# Nanobody recognition of a Peniophora BRCT domain-containing protein

The target was a BRCT domain-containing protein from an unclassified Peniophora, possibly a single domain of it.

Target sequence: MGRGTISVRSQAGSMPKTYAATSKHGAKAEGKSKLRDQLEAAGGTVTRTIRDGFVVEMSRVQRSVFMRDHPDTHLADLAVEGV

Starting nanobody, numbered sequentially along the chain: QVQLVESGGGLVQAGGSLRLSCAVSGRTSSISAMGWFRQAPGKEREFVATIFVSDGLKLYADSVKGRFTISRDTAKNMVFLQMNSLKIEDTALYYCAVGVGGADAGGIQLGSYDYWGQGTQVTVSS

This is the structural model for those sequences.
Amino acid sequence: MGRGTISVRSQAGSMPKTYAATSKHGAKAEGKSKLRDQLEAAGGTVTRTIRDGFVVEMSRVQRSVFMRDHPDTHLADLAVEGV
Amino acid sequence: QVQLVESGGGLVQAGGSLRLSCAVSGRTSSISAMGWFRQAPGKEREFVATIFVSDGLKLYADSVKGRFTISRDTAKNMVFLQMNSLKIEDTALYYCAVGVGGADAGGIQLGSYDYWGQGTQVTVSS
């Protein structure tokens, strides 16, 4: 039941996946605010703030484009449970 | 000011299970996240799982998805890692870690954790 994060699932490449978004230059507060803005502008849905960055939902295509455009950012595969 | 002691490691055959425990003592009221990391010989210490105190959210490395479960016992200040369907590549020294302070202390990087245990060895044989 995600708002705007999942439409009808029709293609594997368009389905959102969960990632940990972290900066290769550390987790300073100034850099985190910029990272959040960049993730959201790329169509990602930030679901949680963590000390070293964010938990974000993106499609695999969105992730690939984001990492091409932001080489200082790592988007690691995560599994998330609960809340 | 926080002490962590892991236990439960050992030798197990592939496909088997182990349950790791971490007893946390000291000034525990400021703990916001509790997690597990592991380090295989010749490799960097890597994230395995974390649980956030505020809402119980659990994060797992993709490599352990569906096989490992993190949980906690708030009354006893303990955190656990249930490891099922163990593989040879799960062989490592497993560390308990805690993050203190702000509501979302913790994460997937080593630097997001403030206190560490000594580690407990898990060896998976074929």

All structures and effects on binding were computed, not measured, with each outcome reflecting how a structure prediction model scored the interface.

## 1. Leu57Met and Asp104Ser

Leu57Met in CDR2 with Asp104Ser in CDR3 was inferior by the score to the starting design, which remained the reference. Met57 kept leucine's packing against target Arg48 and Val80 and added Val83. Ser104, like aspartate, lay against target Thr49 and Ile50 and shared a backbone hydrogen bond with Arg51. The contacts left the decline unexplained.

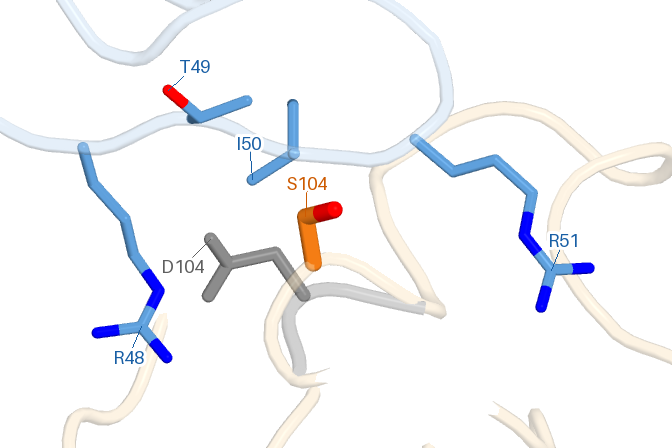
Asp104Ser near target Arg48, Thr49, Ile50 and Arg51, with the old side chain gray, the new one orange and target residues blue. Only one of the repeated predictions is pictured each time, with dashes for its possible hydrogen bonds; some don't hold up in repeat predictions, and the text doesn't count them.

## 2. Asp55Arg and Ile108Val

Together, Asp55Arg in CDR2 and Ile108Val in CDR3 were computed to be favorable, and became part of the reference. Position 55 exchanged a salt bridge with target Arg48 for a hydrogen bond to the Thr49 backbone. The shorter Val108 retained target Ala20 and a backbone hydrogen bond to Asp52, but no longer reached Thr22.

Binder Gly56 gained a backbone pairing with target Val83, and binder Gln109 a hydrogen bond to target Thr22. These new bonds may have outweighed both the salt bridge and some lost CDR2 packing against target Arg48, Val80 and Glu81.

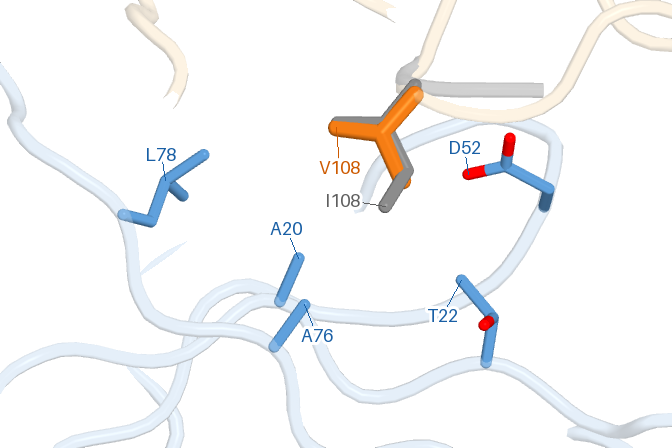
Ile108Val beside target Ala20, Thr22 and Asp52.

## 3. Gly106Lys and Val108Asn

The CDR3 mutations Gly106Lys and Val108Asn gave a far inferior score, and the complex could not be modelled reliably. In the reference, Gly106 paired with the backbone of target Arg51, and Val108 rested against target Ala20. Lysine might have crowded the loop, or asparagine might have suited the nonpolar contact poorly.

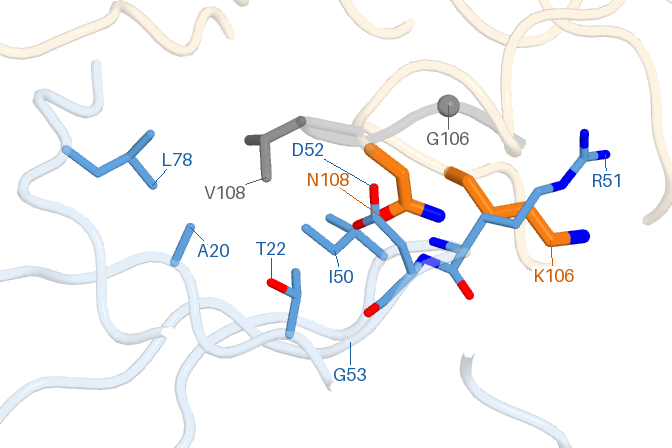
Gly106Lys and Val108Asn overlaid on the reference pose near target Ala20, Arg51 and Asp52.

## 4. Ala105Gly and Gln109Leu

Ala105Gly with Gln109Leu, both in CDR3, was superior by the score and was carried forward. Ala105 had only grazed target Arg51, whereas Gly105 hydrogen-bonded to it through the backbone, as binder Gly101 now did too. Leu109 gave up glutamine's hydrogen bond to target Thr22, but still packed against Thr22 and Asp52 and kept its backbone bond to Asp52. Binder Tyr60 lost its packing on target Glu81. Glycine's flexibility may have let the loop close around the arginine, although neither mutation was tested alone.

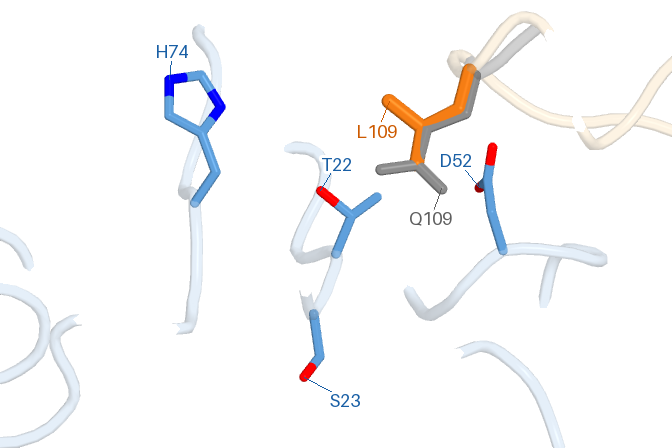
Gln109Leu beside target Thr22, Ser23 and Asp52.

## 5. Gly101Ser and Val108Leu

The variant carrying Gly101Ser and Val108Leu was computed to be strongly unfavorable, with no dependable binding geometry. Gly101 had supplied a backbone hydrogen bond to target Arg51, and a side chain might have disturbed that arrangement. Leucine also branches farther from the backbone than valine or isoleucine, so it may have fitted differently against target Ala20.

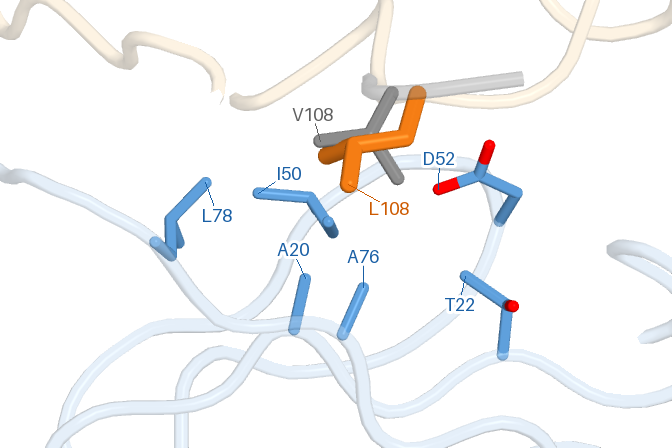
Val108Leu near target Ala20, Thr22, Ile50 and Asp52.

## 6. Gly106Leu and Ser112Arg

Introducing Gly106Leu and Ser112Arg into CDR3 made the design much inferior by the score and left its placement uncertain. Both original residues hydrogen-bonded to target Arg51 through their backbones, and Ser112 also packed against it and bonded to target Asp52. The pair added bulk, and Arg112 a positive charge, where the target's arginine was already closely surrounded.

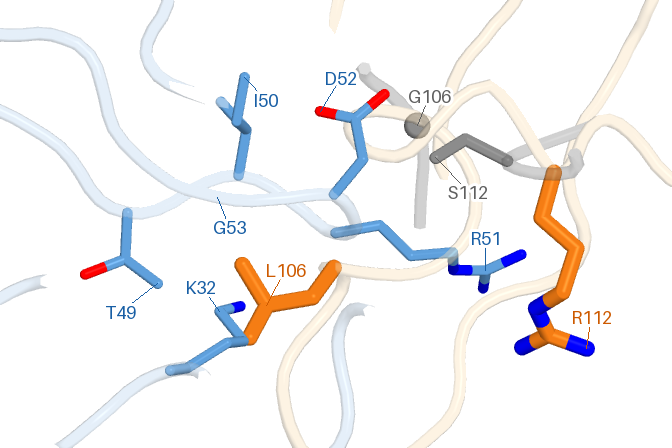
Gly106Leu and Ser112Arg overlaid on the reference pose near target Ile50, Arg51 and Asp52.

## 7. Leu57Thr and Asp114Val

For Leu57Thr with Asp114Val, the computed effect was markedly unfavorable. Thr57 still touched target Arg48 but lost Val83. In CDR3, Val114 could not replace aspartate's salt bridge to target Arg51 and made no persistent contact. Hydrogen bonds from binder Arg55, Gly56 and Val100 to target Thr49, Val83 and Arg51, respectively, also disappeared. Both loops thus appeared to loosen, despite some new packing by binder Arg55 and Tyr60.

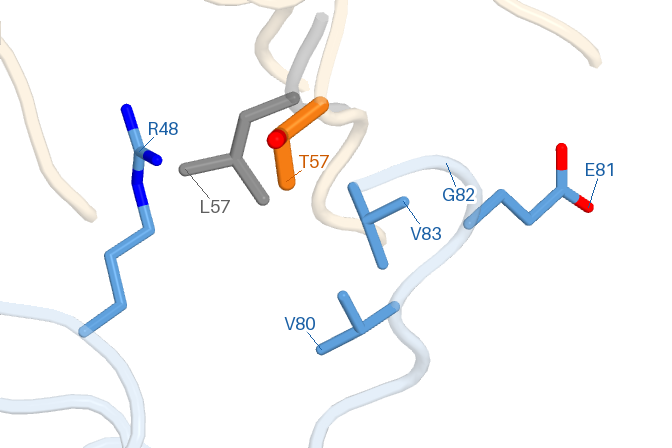
Leu57Thr near target Arg48, Val80 and Val83.

## 8. Leu57Tyr and Gly106Leu

Leu57Tyr combined with Gly106Leu scored as far inferior to the reference, and no credible complex emerged. A rigid aromatic ring replaced the leucine that touched target Arg48 and Val83, while a branched side chain replaced the glycine paired with target Arg51. Either could have been hard to accommodate.

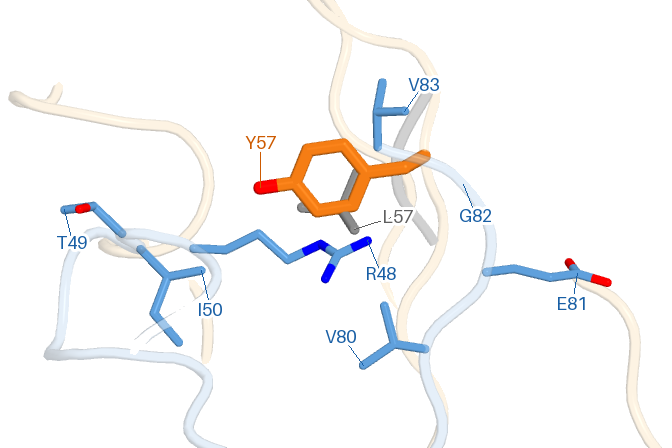
Leu57Tyr overlaid on the reference pose near target Arg48, Val80 and Val83.

## 9. Lys58Phe and Ser112Gly

Lys58Phe in CDR2 and Ser112Gly in CDR3 were jointly computed to be unfavorable. Phe58 preserved the backbone pairing and packing with target Glu81, which binder Tyr60 also packed against again. Gly112 kept the backbone bond to target Arg51 but lost serine's packing on it and the hydrogen bond to Asp52. The missing serine side chain was a plausible cause, though removing a positive charge near the target's glutamate may also have mattered.

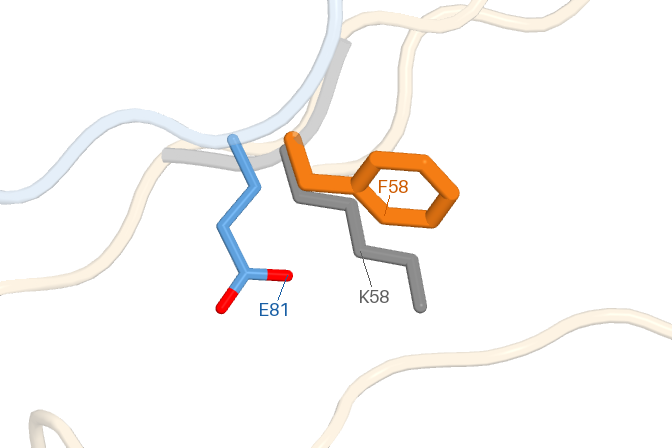
Lys58Phe beside target Glu81.

## 10. Leu110Pro and Gly111Ser

With Leu110Pro and Gly111Ser in CDR3, the variant was superior by the score and became the reference. Neither position made lasting contact with the target, before or after. Elsewhere, binder Asp104 lost its backbone bond with target Arg51, and binder Arg55 approached the like-charged target Arg48. These changes did not explain the gain. Proline and serine allow fewer backbone conformations than the residues they replaced, so they may have steadied the loop.

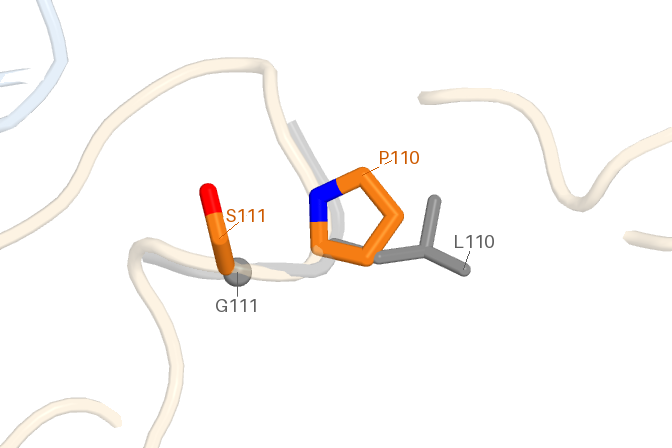
Leu110Pro and Gly111Ser, with no target residue close enough to be drawn.

## 11. Leu57Asp and Gly101Ala

The pairing of Leu57Asp with Gly101Ala was computed to be highly unfavorable. Asp57 formed a salt bridge with target Arg48, where leucine had only packed, and binder Phe52 and Leu59 gained packing on target Ile50 and Val55. However, Ala101 merely brushed target Arg51, and the backbone bonds to that arginine from binder positions 101 and 105 were lost. So were the bonds from binder Arg55 and Gly56 to target Thr49 and Val83. The salt bridge apparently could not compensate.

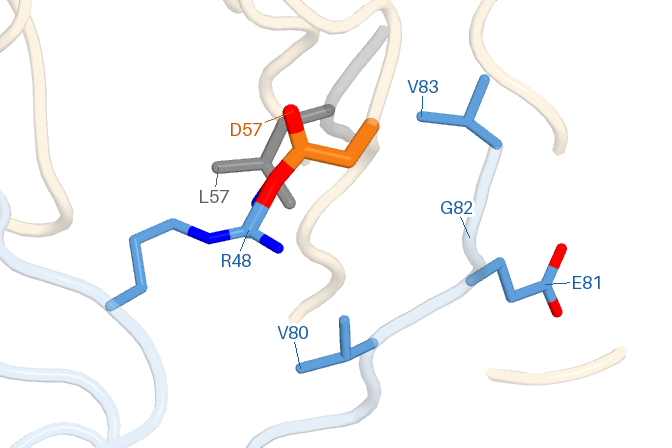
Leu57Asp near target Arg48, Val80 and Val83.

## 12. Leu57Arg and Asp104Pro

Leu57Arg with Asp104Pro was greatly inferior by the score, and its binding mode was unresolved. In the current reference, Asp104 formed a salt bridge with target Lys32 and packed against Thr49, Ile50 and Arg51. Proline removed that charge and restricted the backbone, while Arg57 put another positive charge at a position facing target Arg48.

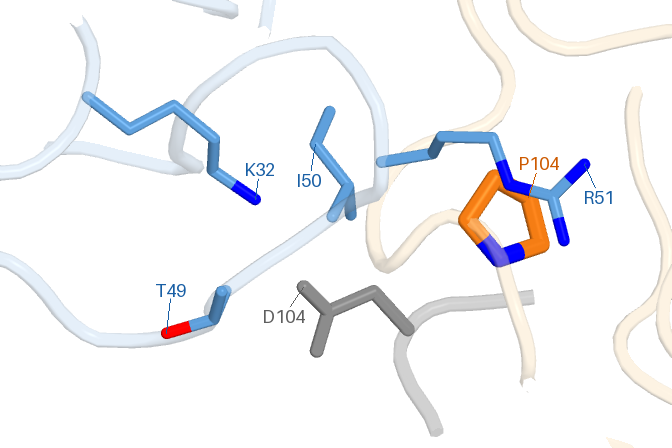
Asp104Pro overlaid on the reference pose near target Lys32, Thr49, Ile50 and Arg51.

## 13. Leu59Trp and Val100Gln

Leu59Trp in CDR2 and Val100Gln in CDR3 had a strongly unfavorable computed effect, yielding no trustworthy pose. Leu59 had occupied a nonpolar patch on the target strand bearing Leu78 and Val80, where tryptophan may have been too large. Val100 bonded to target Arg51 through its backbone, so any harm from glutamine was probably indirect.

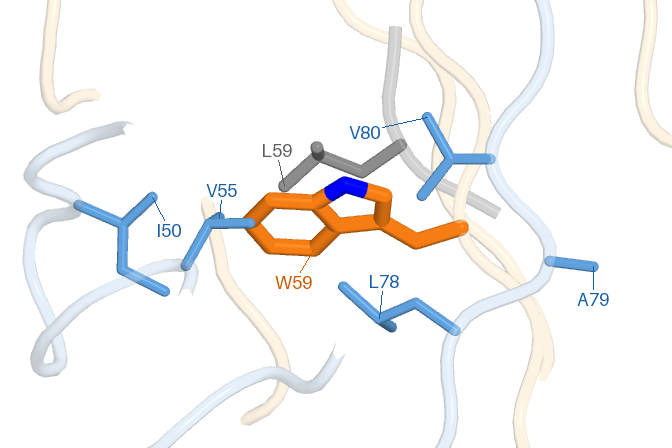
Leu59Trp overlaid on the reference pose near target Val55, Leu78 and Val80.

## 14. Leu59Ile and Gly107Asn

By the score, Leu59Ile with Gly107Asn was far inferior, and the model could not place the nanobody with confidence. Isoleucine has leucine's size, but its different branching might have spoiled the fit against target Leu78 and Val80. Gly107 had only skimmed target Ile50 and Asp52, yet asparagine could have altered the shape of this glycine-rich part of CDR3.

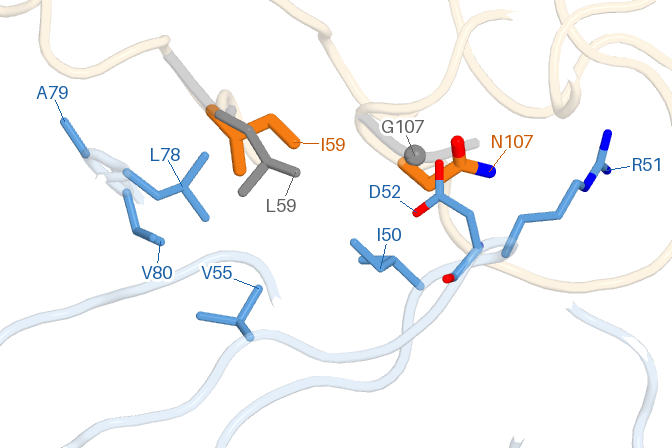
Leu59Ile and Gly107Asn overlaid on the reference pose near target Ile50, Asp52, Leu78 and Val80.

## 15. Asp104Ile and Val108Ser

Asp104Ile and Val108Ser together were computed to be very unfavorable, with no reliable arrangement of the two proteins. Isoleucine removed the charge that paired with target Lys32, while serine reduced the nonpolar surface available to target Ala20. Either change could have been responsible.

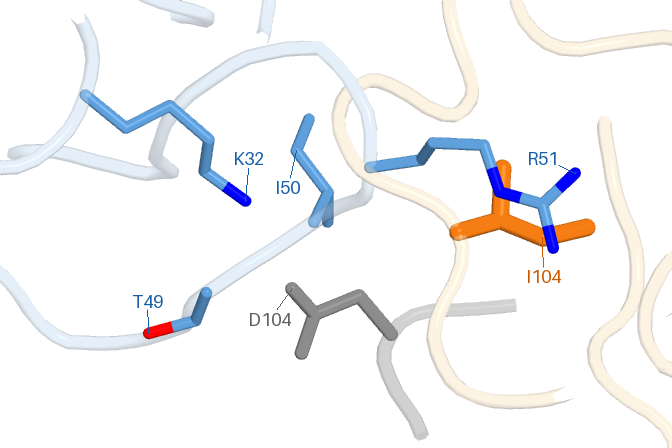
Asp104Ile overlaid on the reference pose near target Lys32, Thr49, Ile50 and Arg51.

## 16. Gly101Tyr and Gly106Leu

The Gly101Tyr and Gly106Leu variant proved far inferior by the score. Tyr101 packed against target Arg51 but lost glycine's backbone bond to it. Leu106 kept its own backbone pairing with that arginine, so leucine did not necessarily break this bond. Binder Asp62 gained a backbone bond with target Asp77, and binder Val108 reached target Ile50. Binder Arg55 and Gly56 lost their bonds to target Thr49 and Val83, suggesting that the CDR3 changes had shifted CDR2 as well.

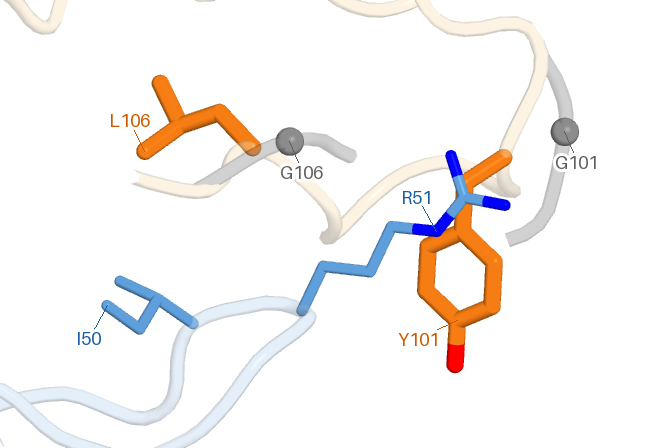
Gly101Tyr and Gly106Leu beside target Ile50 and Arg51.

## What the predictions favor

The best design was variant 10, which carried Asp55Arg, Ala105Gly, Ile108Val, Gln109Leu, Leu110Pro and Gly111Ser. It was far superior to the start by the score, and its interface was predicted with confidence.

Final sequence: QVQLVESGGGLVQAGGSLRLSCAVSGRTSSISAMGWFRQAPGKEREFVATIFVSRGLKLYADSVKGRFTISRDTAKNMVFLQMNSLKIEDTALYYCAVGVGGADGGGVLPSSYDYWGQGTQVTVSS

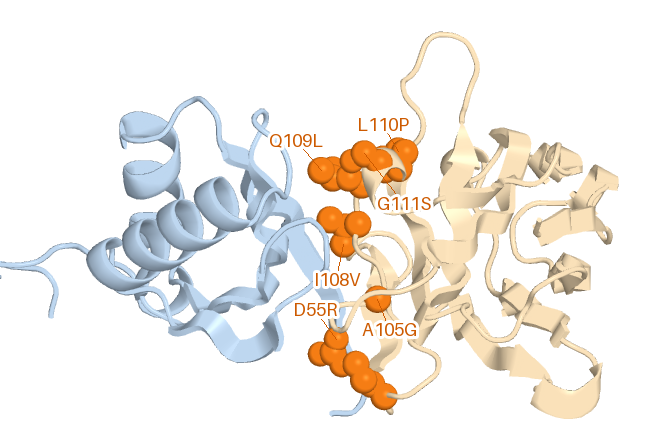
The final complex, with the target pale blue, the binder pale orange and the side chains that differ from the start as orange spheres.

Because mutations came in pairs, preferences at single positions remained inferences. The predictions favored a CDR3 that enclosed target Arg51 and Asp52 in backbone hydrogen bonds, with glycines at binder positions 101 and 105 to 107. Binder Ser112 added a small hydrogen-bonding side chain for target Asp52, and binder Asp104 and Asp114 supplied negative charges for target Lys32 and Arg51. Nonpolar Val108 and Leu109 covered target Ala20 and Thr22, with Pro110 and Ser111 possibly supporting the loop.

In the other half of the interface, binder Gly56, Lys58 and Tyr60 paired with the backbone of target Val83, Glu81 and Ala79, and binder Arg55 bonded to the backbone of target Thr49. Leucine was the preferred side chain at binder position 57, against target Arg48, and at 59, against target Leu78 and Val80.

The predictions argued against enlarging the CDR3 glycines, removing either of those aspartates, replacing those two CDR2 leucines, or trading backbone hydrogen bonds for a salt bridge to target Arg48.